Designing a minibinder against an HU family DNA-binding protein from Neisseriales

Target sequence: MMSSPPTVRNLKLLIRNLRTGQHLKLAIFKHLKGKTMKKAELIKHVASHANVTQGQAEDVINALTTAIRDTVRAGGEIALPDLGKFSSTARAARTSRNPRTGETVEVAAKRVPKFSPTTSFKQLLSDK

Starting binder: SSSVLKSLLYVVRYIMRELWLEVIEEVAEEAEENEAAAEELEELLEEMEEFEEQFDKWLEALS

All structures and binding changes here were predicted by computer, not measured in the lab.

Design 1 applied E22F + E47P + M48K + A61D to the binder. E22 had paired with target R69 and R73, E47 with R91, while M48 touched L32 and A61 touched L125 and K128. The modelled interaction got weaker. Both glutamates' salt bridges disappeared, and proline may also have strained the second helix.

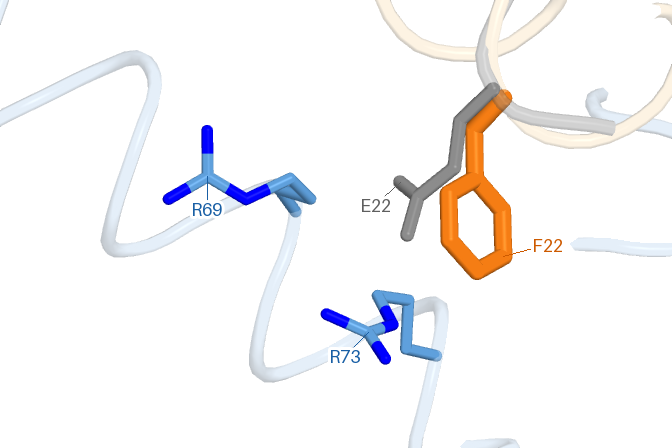
E22F beside target R69 and R73, with the old side chain gray, the new one orange and target residues blue. Each close-up shows one of several predicted models, with close polar atoms joined by dashes; the description keeps to bonds found in a majority of the models.

Design 2 returned to the starting baseline with L41F + E42M + E47N + L62Q. Binder L41 had rested against target I28 and L62 against L125, while E42 and E47 paired with R16 and R91. The modelled interface deteriorated sharply. F41 and M42 both reached target I15, but that probably could not offset losing the salt bridges and the L125 contact.

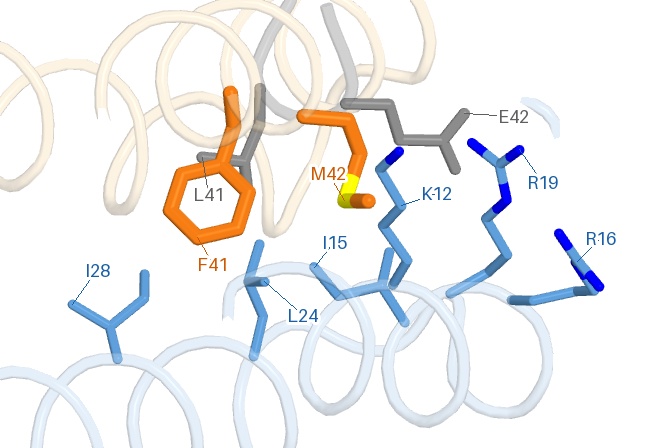
E42M and L41F near target K12, I15, R16 and I28.

Design 3 was E18Q + E30D + E33Y + E47F. Among these binder residues, only E47 had a firm partner, target R91. The calculation disfavored it. F47 merely grazed R91 and the other replacements found no lasting contact, again suggesting that the arginine suits an acidic neighbor.

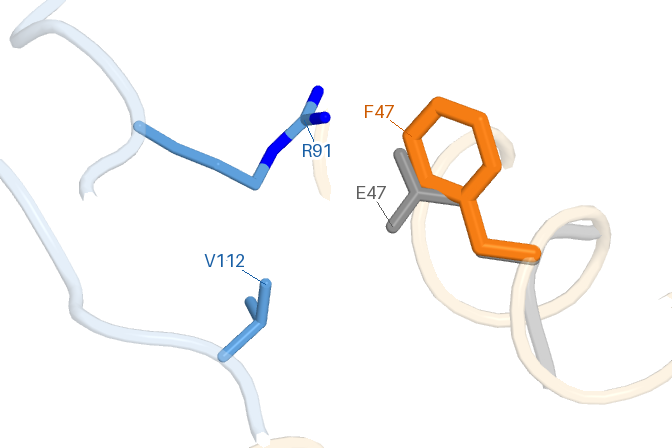
E47F near target R91 and V112.

Design 4 combined L9F + I15F + R17Y + E22D. Binder L9 had touched target F121, I15 sat against L64, T65, I68 and F86, R17 contacted K35 and T36, and E22 bridged R69 and R73. The modelled interaction weakened. The phenylalanines kept the old partners, but Y17 lost a hydrogen bond to the K35 backbone, and the shorter D22 reached only R69. Those polar losses may have mattered.

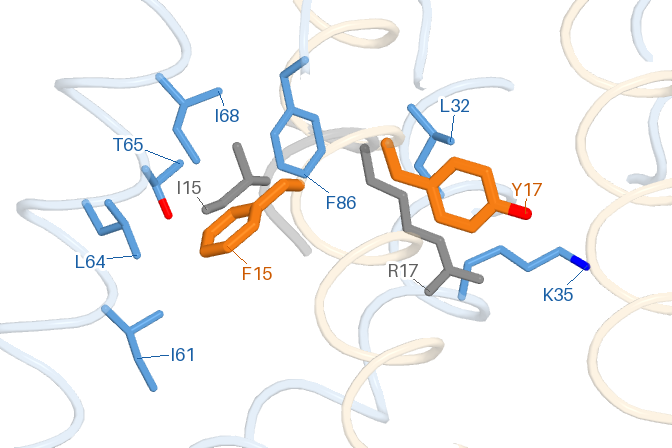
I15F and R17Y with target K35, L64, T65, I68 and F86.

Design 5 was L19E + N34R + A37R + E39N. Binder L19 had lain against target R69 and P113 and N34 against V105, while A37 and E39 skimmed V107 and R94. It was strongly disfavored by the calculation. No reliable placement emerged, so contacts could not explain the result, though adding arginines near such a basic surface was plausibly costly.

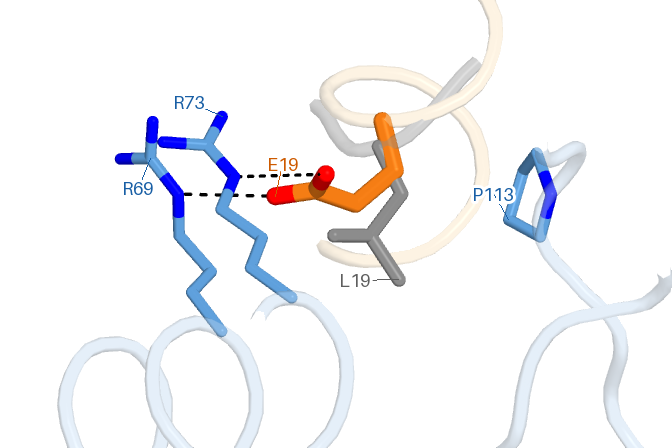
L19E with target R69, R73 and P113.

Design 6 made Y10R + V12A. Binder Y10 had leaned on target M37 and H45, and V12 on F86 and F115. The modelled interface improved, and both edits entered the baseline. R10 hydrogen-bonded to H45, and A12 kept valine's partners. Binder F55 and W58 also reached target F115 and F121, so the smaller residue may have let the helices settle closer, though neither edit was tested alone.

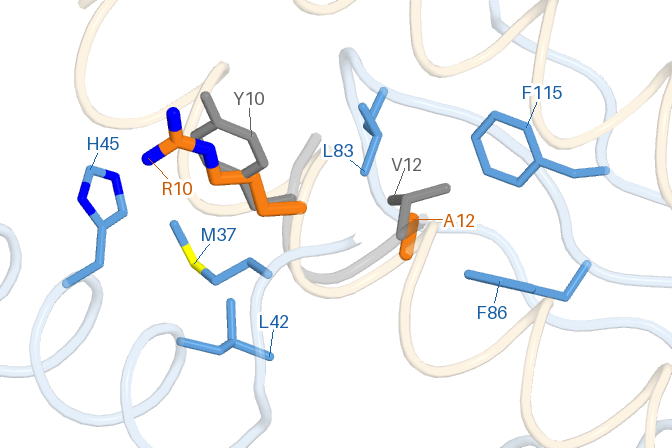
V12A and Y10R with target M37, H45, F86 and F115.

Design 7 added R13H + M48D, at binder positions with no persistent target contact in the new baseline. The modelled interaction got weaker. H13 touched target T36 and D48 hydrogen-bonded to H31, so their contacts did not explain the drop. Aspartate's poor fit in helices may have contributed.

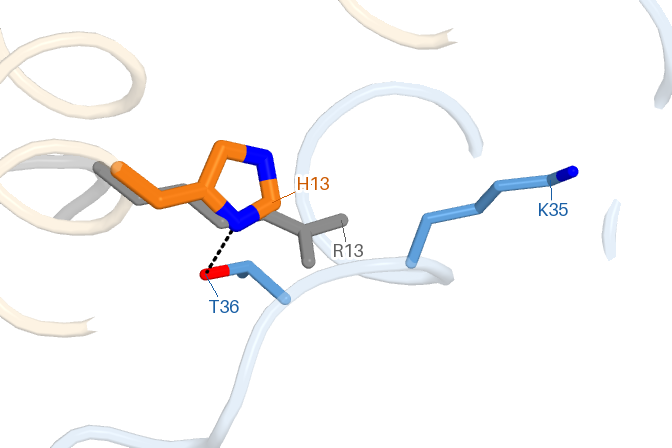
R13H near target K35 and T36.

Design 8 was R10M + A12G + Y14F + L19I. Binder R10 had hydrogen-bonded to target H45, A12 touched F86 and F115, Y14 touched K39 and L42, and L19 touched R69 and P113. The modelled interface deteriorated. F14 and I19 gained neighbors, but M10 lost the hydrogen bond and G12 only brushed F86. Glycine probably left too little side chain and loosened the helix.

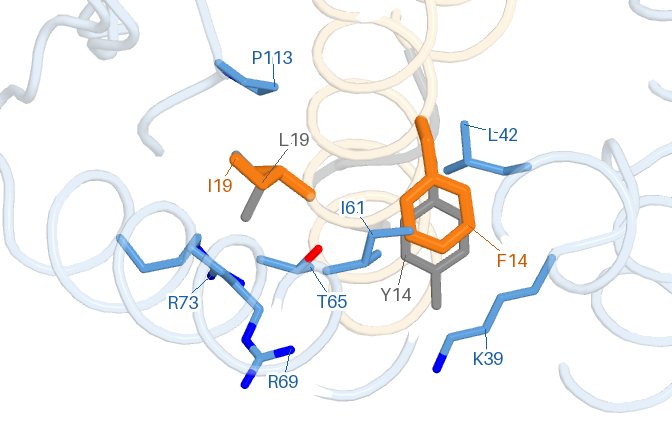
L19I and Y14F with target K39, L42, R69 and P113.

Design 9 carried L5M + R10K + R13D + E40Q. Binder L5 had touched target F121 and L124, R10 bonded to H45, R13 was free, and E40 paired with R91 and touched V107. The modelled interaction was essentially unchanged, so the baseline stayed. M5 kept leucine's partners, K10 touched H45 without the hydrogen bond, and Q40 moved to K110. Neither lost polar contact appeared essential.

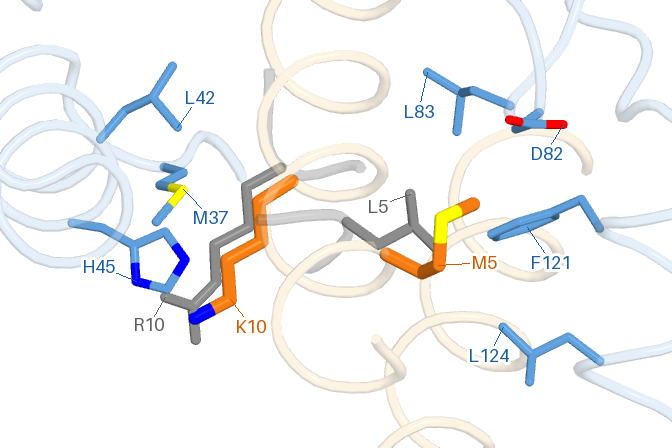
L5M and R10K with target H45, F121 and L124.

Design 10 was R17L + A28V + E30Q + E42Y. Binder R17 had touched target T36 and E30 paired with K110, while A28 and E42 had no regular partner. The calculation showed no real preference, and the edits were dropped. L17 kept T36, V28 met L24 and K25, and Y42 met K12 and I15, perhaps balancing the lost salt bridge.

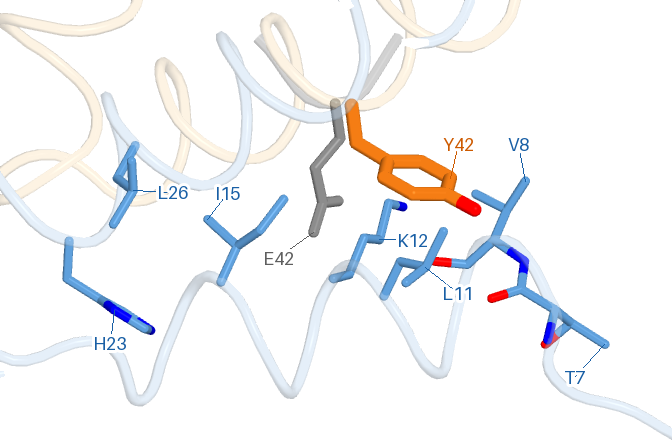
E42Y near target L11, K12 and I15.

Design 11 tried V27F + E49R. Binder V27 had rested on target K110, and E49 lacked a consistent contact. The modelled interface held level, leaving the baseline in place. F27 still touched K110 and R49 found no partner, so both positions seemed tolerant of these changes.

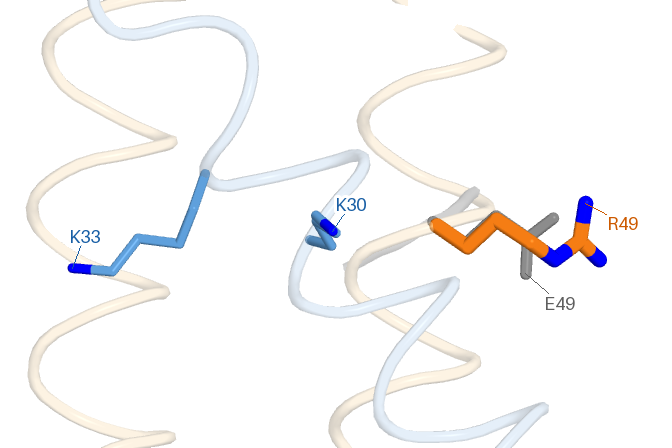
E49R near target K30 and K33.

Design 12 combined V27Q + A28I + A38Y + L62E. Binder V27 had touched target K110, A28 and A38 were unengaged, and L62 lay against F121 and L125 with a backbone bond to K128. The modelled interaction weakened. Q27 bonded to K110, I28 reached target K25 and I28, Y38 reached I15 and R19, and E62 paired with K128. However, positions 62 and 58 both lost target F121, suggesting that the hydrophobic patch mattered more.

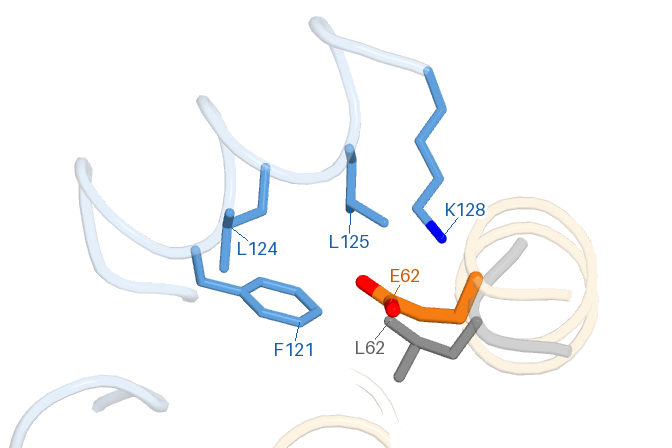
L62E with target F121, L125 and K128.

Design 13 was E18D + L19F + E25D + E35D. Binder L19 had touched target R69 and P113, E18 and E35 grazed R69 and P99, and E25 was free. The modelled interface deteriorated badly. D18 and D35 paired with R69 and R100, D25 touched F29, and F19 added V72 and R73, but binder E22 lost R69 and W58 lost F121. The ring may have crowded its site while the aspartates destabilized the helices.

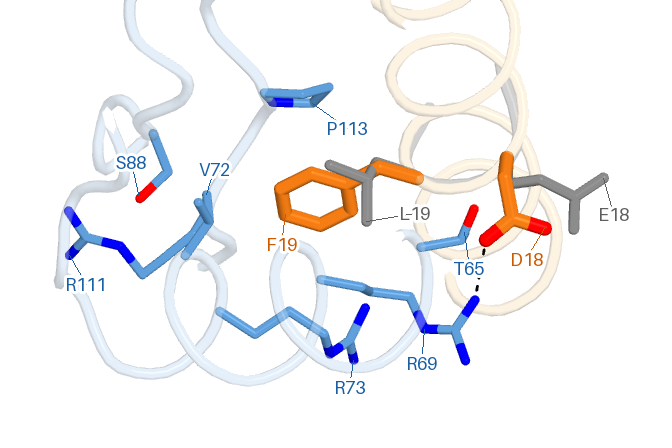
L19F and E18D with target T65, R69, V72, R73 and P113.

Design 14 made Y14L + E33N + E40L + L62N. Binder Y14 had touched target K39 and L42, E33 was free, E40 contacted R91 and V107, and L62 covered F121 and L125. It was disfavored by the calculation. N33 bonded to R100 and L40 lay on R94 and V107, but L14 lost K39. N62 bonded to the L125 backbone instead of covering the patch, and W58 again left F121, a likely cost.

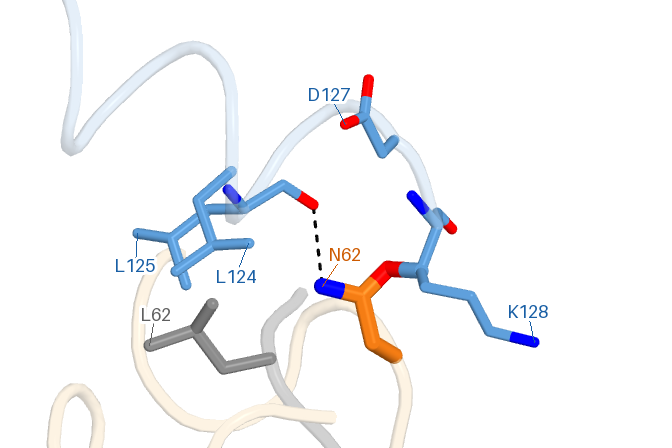
L62N near target L124, L125 and K128, with the old binder overlaid on the new pose.

Design 15 was V23A + E46K. Binder V23 had only brushed target R111 and P113, and E46 had no lasting contact. The modelled interaction got weaker. The contacts were unchanged and offered no explanation, although reversing a negative charge near a basic target could have hurt at longer range.

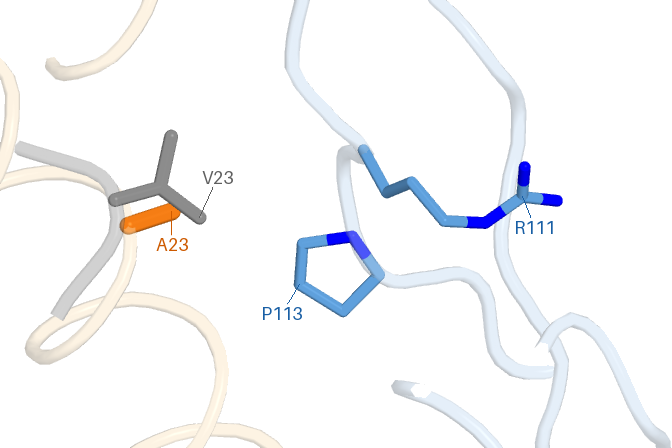
V23A near target R111 and P113.

Design 16 combined R13Y + E25M + A38F + E40M. Of these binder residues, only E40 had been steadily engaged, with target R91 and V107. The modelled interaction got stronger, and all four edits joined the baseline. Y13 stayed free, M25 met K25 and F29, F38 lay against I15, R16 and R19, and M40 against R91, V107 and K110. Nonpolar packing, including along the carbon stems of lysine and arginine, probably helped, though no edit was isolated.

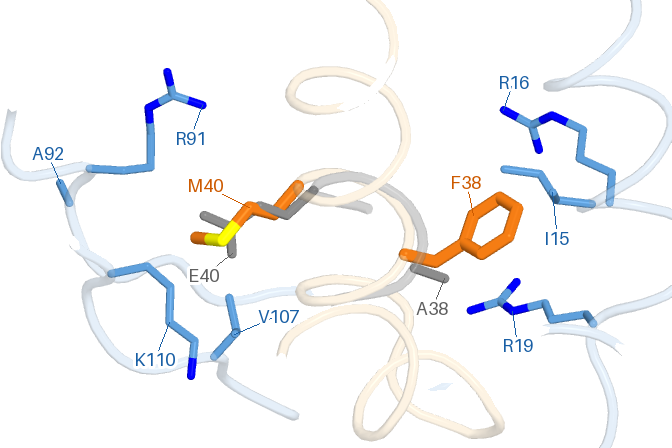
E40M and A38F with target I15, R16, R19, R91, V107 and K110.

Design 17 was L19Y + A36T + E42Y + E46V. Binder L19 had touched target R69 and P113, A36 nestled against R94 to S96 and V105 to V107, and E42 and E46 paired with R16 and K12. The modelled interaction became much weaker. Y19 gained neighbors, but T36 lost much of alanine's packing despite bonding to S96, and both salt bridges vanished. E42Y had been tolerated in design 10, when E42 was unpaired, so its effect may depend on context.

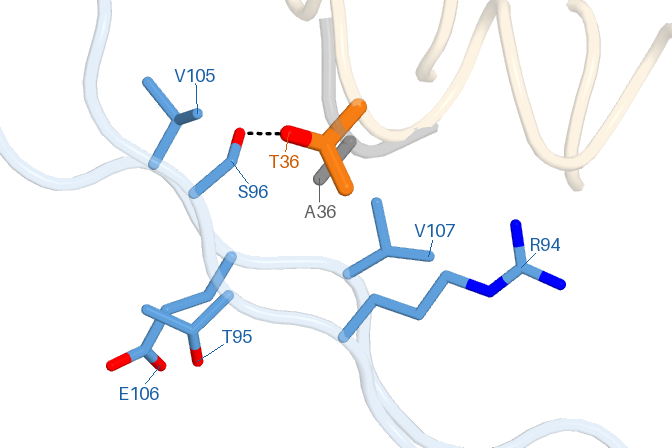
A36T with target R94, T95, S96, V105, E106 and V107.

The best was design 16, carrying Y10R + V12A + R13Y + E25M + A38F + E40M. The calculation favored it far above the start and predicted its interface with confidence.

Final binder: SSSVLKSLLRVAYYIMRELWLEVIMEVAEEAEENEAAFEMLEELLEEMEEFEEQFDKWLEALS

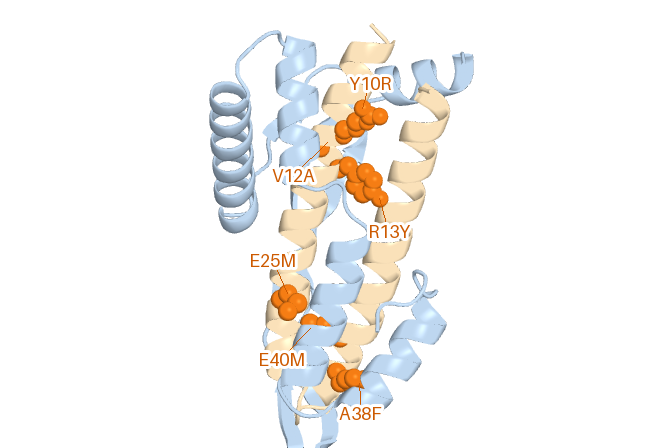
The final complex, with the target pale blue, the binder pale orange and the changed side chains as orange spheres.

The predictions favor a hydrophobic core bordered by glutamates. Binder I15, M16 and W20 covered the target surface around I68, F86 and P113, while L5, L9, W58 and L62 covered the patch around F121 and L125. Alanine suited position 12 against target F86 and position 36 against the strands. Arginine or lysine served at 10 beside target H45, and the best design placed larger nonpolar side chains at 25, 38 and 40. Binder E22, E42, E46 and E47 supplied negative charge for target R69 and R73, R16, K12 and R91, respectively.

The predictions argue against polar replacements for L62, glycine at 12, proline or extra aspartates in the helices, and giving up those salt bridges. Every design that replaced binder L19 also fared worse, even when it gained contacts. Because edits always came in groups, these are patterns across designs rather than proven effects of single residues.